# A nanobody against a DUF3006 protein

The starting design was a 126-residue nanobody (VHH) directed at a DUF3006 domain-containing protein from Bacilli. Its CDR3 lay across the target's strands, while CDR1 and CDR2 met a short helix and the loop after it. All structures here, and all gains, losses and ties in binding, are computed estimates rather than measurements.

Target sequence: MKGVLDRFESQQKAVILIEEIQKEWVVPRSILPEGSSKNTWFTIEEQGDTFKIKGIDEKLTKEKAQSSAALLKKLRAKNTGSKFKRKSD

Starting design: QVQLQESGGGLVAAGGSLRLSCAASGNISIPYIMGWYRQAPGKERELVASITNNGETKYADSVKGRFTISRDNAKNTVYLAMASLKPEDTAVYYCAAHDVYVGKNSGEIIIDETYWGQGTQVTVSS

The two are predicted to dock like this:
């Protein structure tokens, strides 16, 4: 299964979202792979009442970052005439 | 499957210093908890120091204030700086990499599998 680093909760904790099971997984920052940051995707193995981070999924991380950037570019290009509300008067 | 190669052991006089190195290779993307263990003749292997991927450290009481564990992530290398060495520190020192699970709700770290280096001898003469 896959999870994404959603946020850091504190100096000691991070939150990983595992969308397949709609779970927020709070983990010690100490066990995050090197290079982890917000929006990093991981390969995760489930074992009973535990999970294991198998590593960073770099291909998925890059793919998701590119998809988000592409969507923002399309929204800017398609948003003709209304980036902000005009002032009345 | 990570491979670990220790170096830096040897013979040293009491009060002296040594620095051990442990170079990791293979599957290094996994965030192992790294450790140094030692085994003296006739004794069980014991933890000396550990360090997490983000630099959190633990030490055995017998080495606190004398030994320092550190890591260089760019070189995938863990070090044990040993100072004020005593004859009681004589042992084979082993590098270890601990693979871990983390509780779904508890967030507790549970050691699953440990990979070992071949060991390096440290001998402290009186």
């Amino acid at each position: 299964m896959k999870g994404v680093l959603d946020r850091f909760e504190s100096q000691q904790k991070a939150v990983i979202l595992i969308e397949e099971i709609q779970k927020e997984w709070v983990v010690p920052r100490s066990i995050l792979p090197e290079g982890s940051s917000k929006n990093t995707w991981f390969t995760i193995e489930e074992q009973g009442d535990t999970f294991k981070i198998k590593g960073i999924d770099e291909k998925l991380t890059k793919e998701k970052a590119q998809s988000s950037a592409a969507l923002l570019k399309k929204l800017r290009a398609k948003n003709t005439g209304s980036k902000f509300k005009r002032k009345s008067d | 499957q990570v491979q670990l190669q220790e170096s830096g052991g040897g013979l040293v006089a009491a009060g002296g210093s040594l620095r051990l190195s442990c170079a990791a290779s293979g599957n290094i993307s996994i965030p192992y908890i790294m450790g140094w263990y030692r085994q003296a003749p006739g004794k069980e292997r014991e933890l000396v120091a550990s360090i997490t991927n983000n630099g959190e450290t633990k030490y055995a009481d017998s080495v606190k204030g004398r030994f320092t564990i550190s890591r260089d992530n760019a070189k995938n290398t863990v070090y044990l700086a040993m100072a004020s060495l005593k004859p009681e520190d004589t042992a084979v020192y082993y590098c270890a990499a601990h693979d871990v699970y983390v509780g779904k709700n508890s967030g507790e770290i549970i050691i699953d599998e440990t990979y070992w280096g071949q060991g390096t001898q440290v001998t402290v003469s009186s």

Numbering is sequential along each chain and follows no antibody scheme. In CDR3, V102 and K104 made backbone hydrogen bonds to target F51 and D49, K104 formed a salt bridge with target E46, and D99 and D112 paired with target K52. CDR2 sat against target S30, and P31 of CDR1 against target P33.

Each variant was built on the best design so far, called the template. Edits always refer to the binder.

## The CDR3 tip and the helix contacts

V102L enlarged a CDR3 valine that rested against target W25, V27 and I31. The edit seemed to leave predicted affinity lower. Leucine kept its backbone bond to target F51 and reached target P28 and I53, but left W25. Nearby, binder G103 and N105 lost their hydrogen bonds to target W25 and K23, suggesting that the longer side chain displaced the loop.

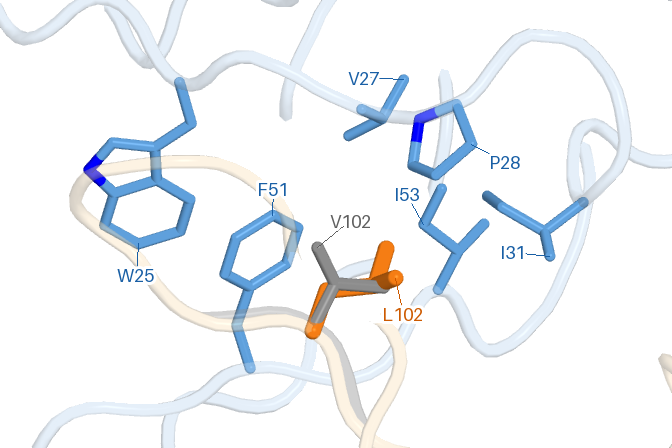
V102L beside target W25, V27, I31 and F51, with the old side chain gray, the new one orange and target residues blue. In every panel, a dashed line is a polar contact in that particular model; the discussion ignores those that don't recur across predictions.

T52I/N54F made hydrophobic two polar CDR2 residues that touched target S30. What this produced in the model was weaker binding. Both still met S30, and the phenylalanine also reached target L32. This polar patch may be a poor home for side chains that cannot hydrogen bond, though the two edits could not be separated.

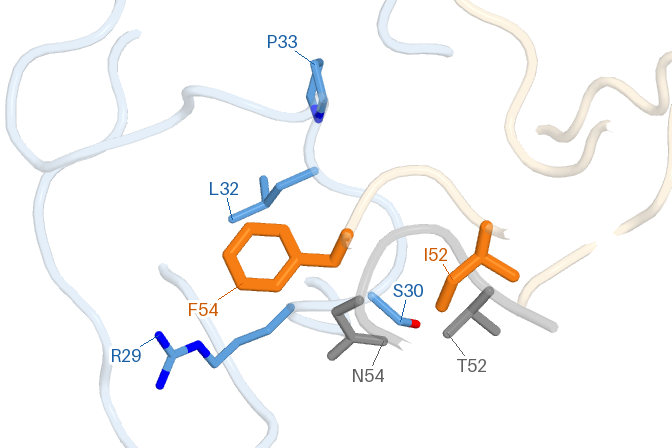
T52I/N54F near target R29, S30, L32 and P33.

S29Y/V102L combined the leucine with a tyrosine in CDR1, where serine had only grazed target P33, K54 and G55. Put simply, the pair was predicted to make the binder stick much less tightly. The hydrogen bonds of binder G103 and N105 disappeared again, and Y29 stayed peripheral. The drop exceeded that of V102L alone, which implicated the tyrosine, but its contacts did not show why.

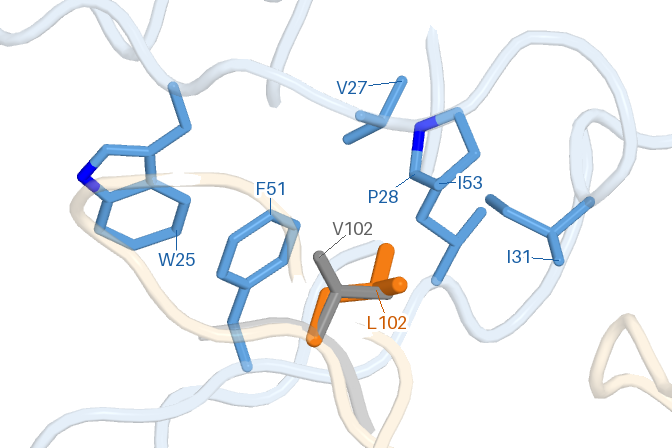
V102L in the S29Y/V102L variant, among target W25, V27, I31, F51 and I53.

S29E put an acid at the same lightly engaged position. In this variant, the computed bond with the target was stronger than in the template. The glutamate only brushed target K54 and G55, so no new contact explained the gain, although longer-range attraction to the lysine was plausible. S29E was carried forward.

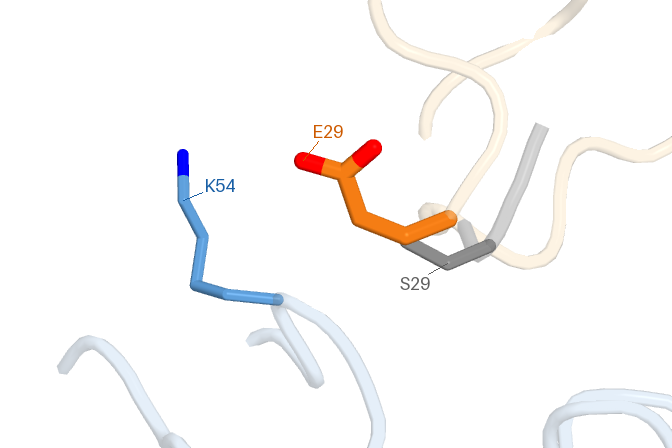
S29E near target K54.

## The strand face and the neighboring CDR2 patch

Y101K/D112S replaced a tyrosine lying against target Q47, T50 and K52, and an aspartate salt-bridged to K52. These edits appeared to lower predicted affinity. K101 touched only target T50, S112 made no lasting contact, and binder D99 lost its packing against K52. Removing an acid while adding a base probably made the loop less welcoming to that lysine.

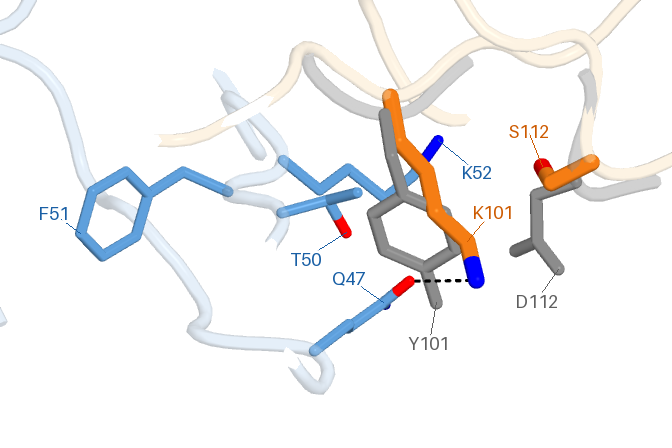
Y101K/D112S near target Q47, T50 and K52.

N53L/K104D changed an asparagine bonded to the backbone of target S30 and L32, and the lysine that paired with target E46 and bonded to the G48–D49 turn. The result was far weaker predicted binding. The complex could not be modelled with confidence, so there were no new contacts to read. An aspartate facing target E46 and D49 could be repelled, but N53L might also have contributed.

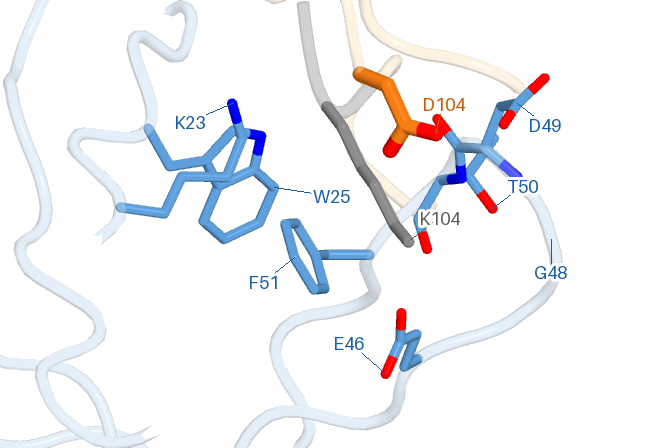
K104D, with the variant laid onto the earlier design's pose, near target E46, G48 and D49.

N54Q/V100F lengthened the CDR2 asparagine touching target S30 and enlarged a CDR3 valine that skimmed target I31 and K52. Together they made the binder stick more tightly in the model. Q54 hydrogen bonded to the backbone of target L32 and P33, and F100 settled against target I31. Binder N53 traded its earlier hydrogen bonds for one to the backbone of target E34. Either the longer polar reach or the added hydrophobic cover could have helped, and both edits entered the template.

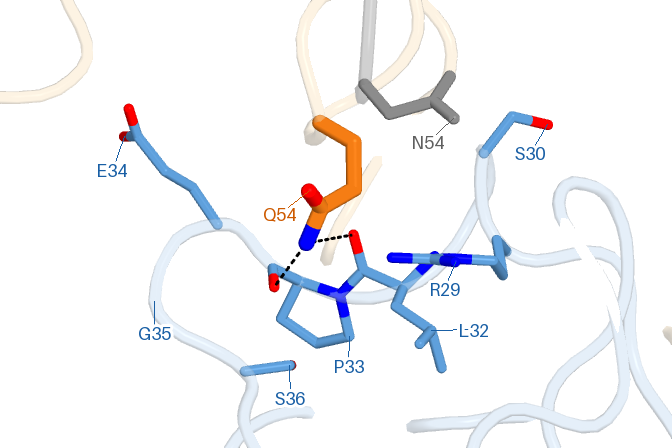
N54Q in the N54Q/V100F variant, beside target S30, L32, P33 and E34.

Q54G/Y101W removed that glutamine's side chain, with its bonds to target L32 and P33, and enlarged the tyrosine lying over target Q47 and T50–K52. The predicted bond was about as strong as in the template, which was retained. G54 made only glancing contact, while W101 spread onto target E45 and E46. A loss at one site may have offset a gain at the other.

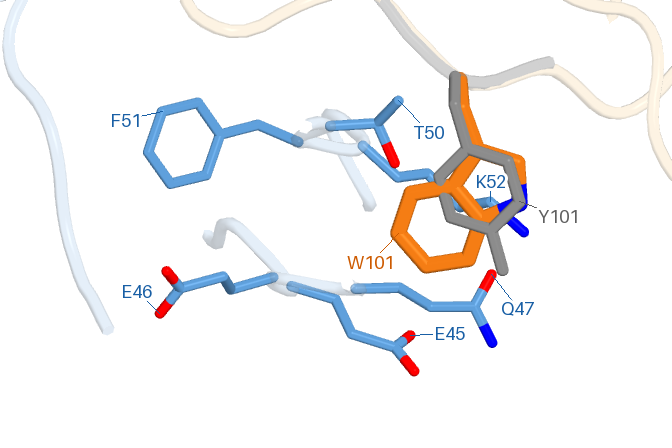
Y101W in the Q54G/Y101W variant, beside target E45, E46, Q47, T50 and K52.

D99E/Y101A lengthened an acid paired with target K52 and cut the same tyrosine down to a methyl group. This seemed to leave predicted affinity higher. E99 kept the salt bridge, A101 still touched target T50 and K52, and binder I30 and I33 gained contact with target K54 and I31, respectively. The ring was evidently dispensable here, and the binder may have seated better, though neither edit could be credited alone. Both were carried forward.

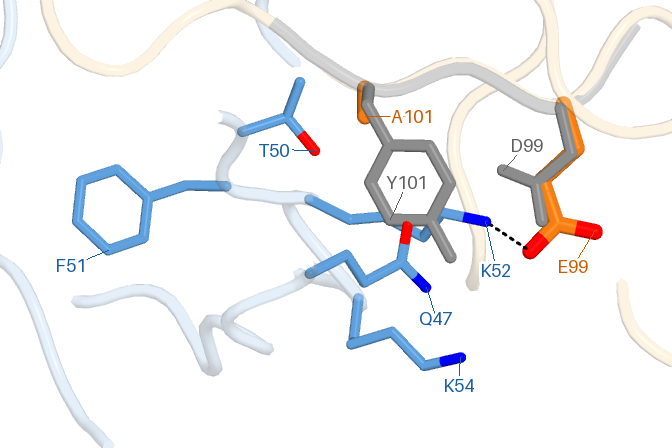
D99E/Y101A near target Q47, T50, K52 and K54.

V102L/N105R altered the valine against target W25 and V27, and the asparagine hydrogen bonded to target K23. What the pair produced was much weaker computed binding. Leucine again left W25 for target F51 and I53, and the arginine found no stable partner. A positive side chain likely suited K23 poorly, adding to the cost already seen for leucine.

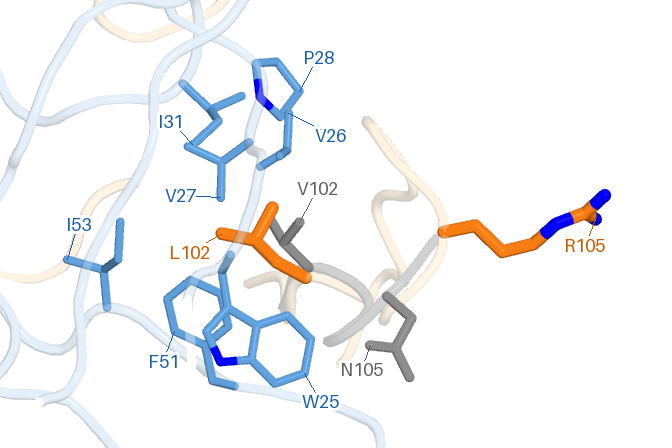
V102L/N105R near target W25, V27, I31, F51 and I53.

Q54I replaced the glutamine that touched target S30 and L32 and bonded to the backbone of target S30, L32 and P33. Put simply, it loosened the binder's predicted hold. Isoleucine kept only its contact with S30, and binder E56 lost a hydrogen bond to that serine. A branched hydrocarbon probably fitted poorly against this exposed backbone.

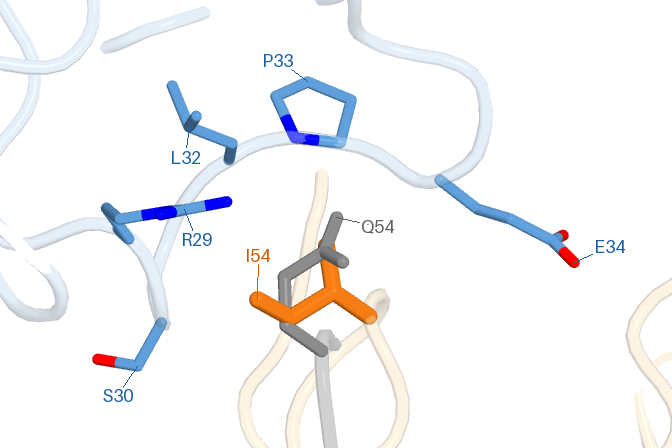
Q54I beside target S30, L32 and P33.

## CDR1 and the charged contacts of CDR3

I30W/D112Q enlarged the CDR1 isoleucine against target K54 and neutralized the aspartate paired with target K52. In this variant, the modelled bond was weaker than in the template. W30 touched both lysines and Q112 hydrogen bonded to target Q47 and K52, but that salt bridge was gone and binder P31 left target P33. Either the lost charge or the added bulk could have been responsible.

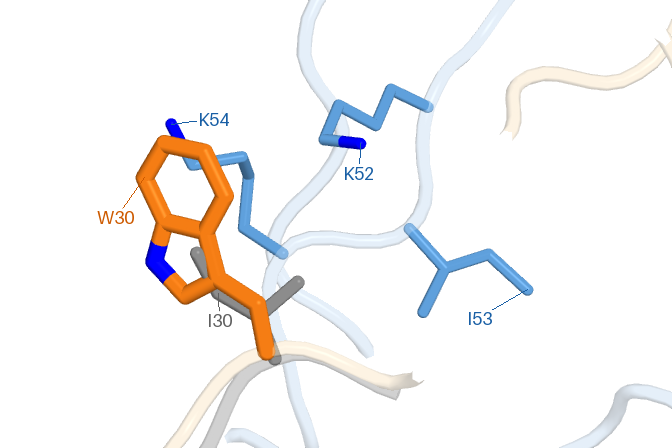
I30W in the I30W/D112Q variant, beside target K52, I53 and K54.

K104Y exchanged the lysine that engaged target E46 and G48–F51 for an aromatic residue. The edit appeared to reduce predicted affinity. Tyrosine kept the backbone bond to target D49 but turned toward target K23 and W25. The salt bridge to E46 vanished, as did the hydrogen bonds of binder G103 and N105. The acidic turn seemed to need a long, positive side chain.

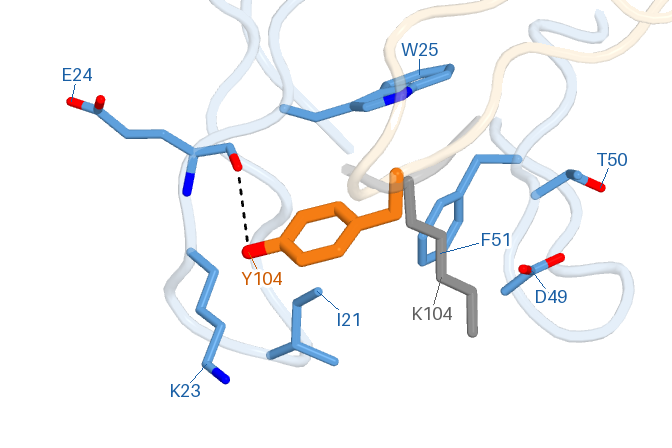
K104Y among target K23, W25, D49 and F51.

P31V/F100V replaced the proline touching target P33 and I53, and reverted the phenylalanine against target I31. The outcome was much weaker predicted binding. V100 still reached target I31, whereas V31 had no persistent contact. Losing proline's compact ring may have unsettled CDR1, although the smaller residue at 100 could share the blame.

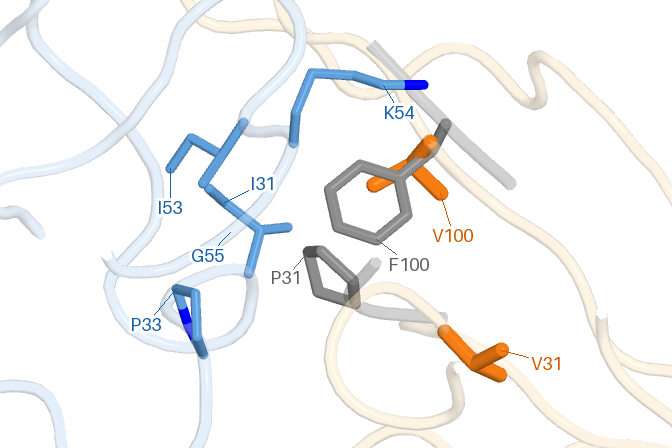
P31V/F100V near target I31, P33 and I53.

I30L/E99W changed the isoleucine against target K54 and the glutamate paired with target K52. The binder was predicted to stick far less tightly, and no reliable arrangement of the complex emerged. Replacing a salt bridge with a bulky indole was a plausible cause, but I30L was not tested alone.

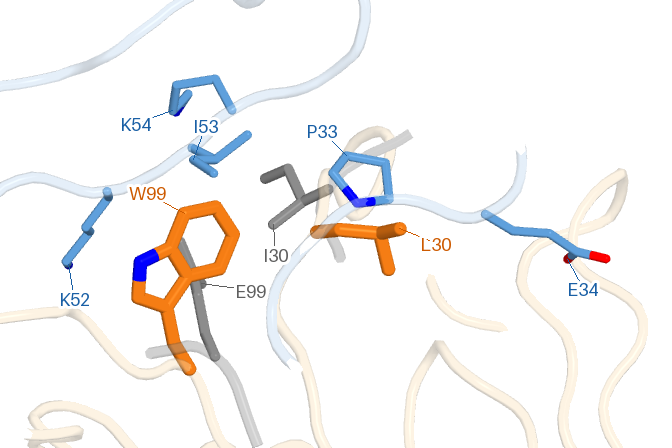
I30L/E99W with target K52, I53 and K54.

A101L enlarged the alanine touching target T50 and K52. The computed bond was about as strong as in the template, which stayed unchanged. Leucine met the same residues, while binder I30 lost contact with target K54. The position appeared to have room for bulk without rewarding it.

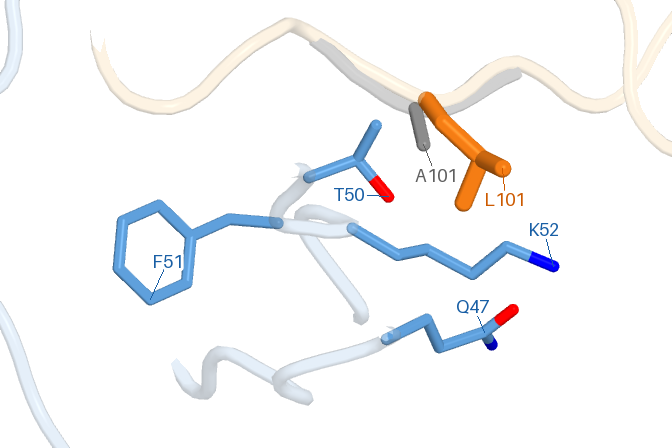
A101L near target Q47, T50 and K52.

## CDR1 and CDR2 along the helix and loop

P31I changed only the proline against target P33 and I53. It left predicted affinity far lower. Like valine, isoleucine failed to hold contact with the target. Binder T52 also lost its bond to target S30, and binder N53 its contact with target P33. This isolated the proline's importance, which probably came from its shape and backbone constraint, since hydrophobicity alone did not replace it.

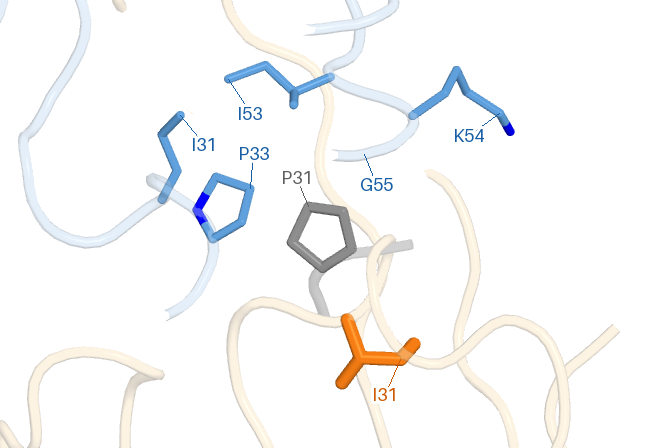
P31I near target I31, P33 and I53.

I30V/T52D shortened the isoleucine against target K54 and put an acid in place of the threonine bonded to the backbone of target S30. What this produced was weaker modelled binding. Both residues kept touching their partners, but the threonine's hydrogen bond was lost, along with those from binder Q54 to target S30 and P33. Aspartate cannot normally donate a side-chain hydrogen bond, which may have disrupted the network, though I30V might also have mattered.

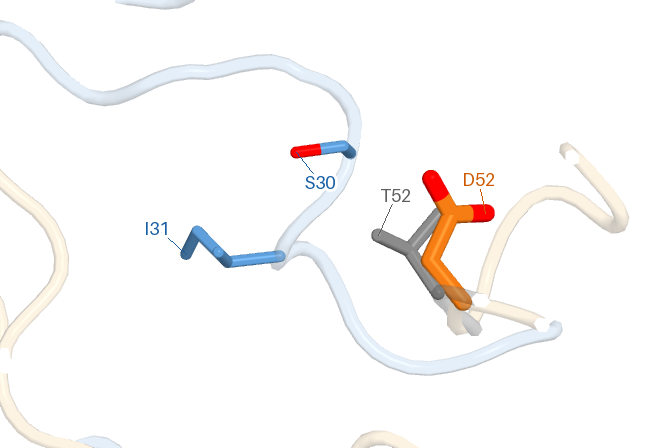
T52D in the I30V/T52D variant, beside target S30 and I31.

I30S/Q54N shortened both the isoleucine against target K54 and the glutamine bonded to target S30, L32 and P33. The pair made the binder stick less tightly in the model. The serine only grazed K54, and N54 held on to target S30 but no longer reached L32 or P33. Both side chains were probably too short, and their effects could not be separated.

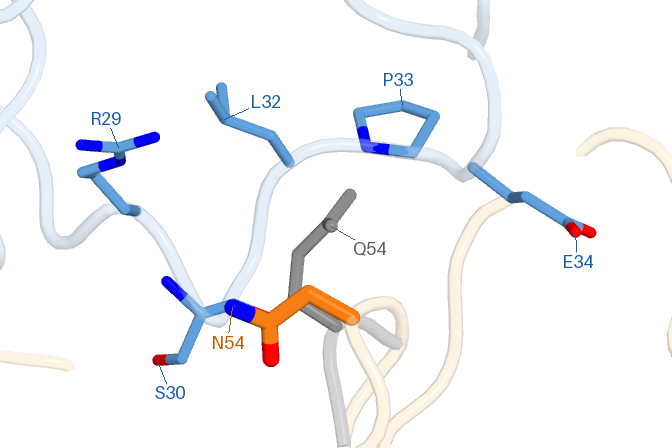
Q54N in the I30S/Q54N variant, beside target S30, L32 and P33.

## The complete interface

The best design carried S29E/N54Q/D99E/V100F/Y101A. It was predicted to bind far better than the starting design, with a confidently modelled interface.

Final design: QVQLQESGGGLVAAGGSLRLSCAASGNIEIPYIMGWYRQAPGKERELVASITNQGETKYADSVKGRFTISRDNAKNTVYLAMASLKPEDTAVYYCAAHEFAVGKNSGEIIIDETYWGQGTQVTVSS

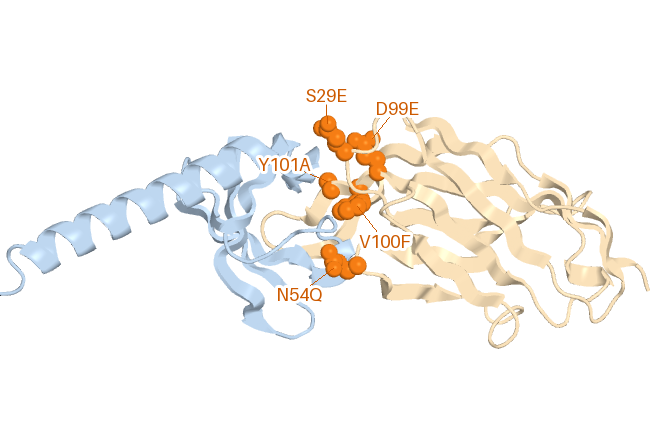
The final complex, with the target pale blue, the binder pale orange and the side chains that differ from the start as orange spheres.

On the target's strands, the predictions favored a CDR3 with matching charges and a close-fitting tip. That meant lysine at binder 104 for target E46, and valine at 102 against target W25 and V27, leaving binder G103 and N105 free to hydrogen bond. Acids at binder 99 and 112 faced target K52, and every variant that removed one fared worse, though always alongside another edit. Binder 101 accepted small or large uncharged residues.

Along the helix and loop, the predictions favored proline at binder 31 against target P33 and I53, and an acid at the peripheral position 29. Glutamine at binder 54 reached the target backbone, although glycine was tolerated together with Y101W. Support for binder I30, T52 and F100 came only from paired edits.

The predictions argued most clearly against leucine at binder 102, branched replacements for the proline at 31, loss of the positive charge at 104, and bulky hydrophobic residues on the CDR2 patch facing target S30.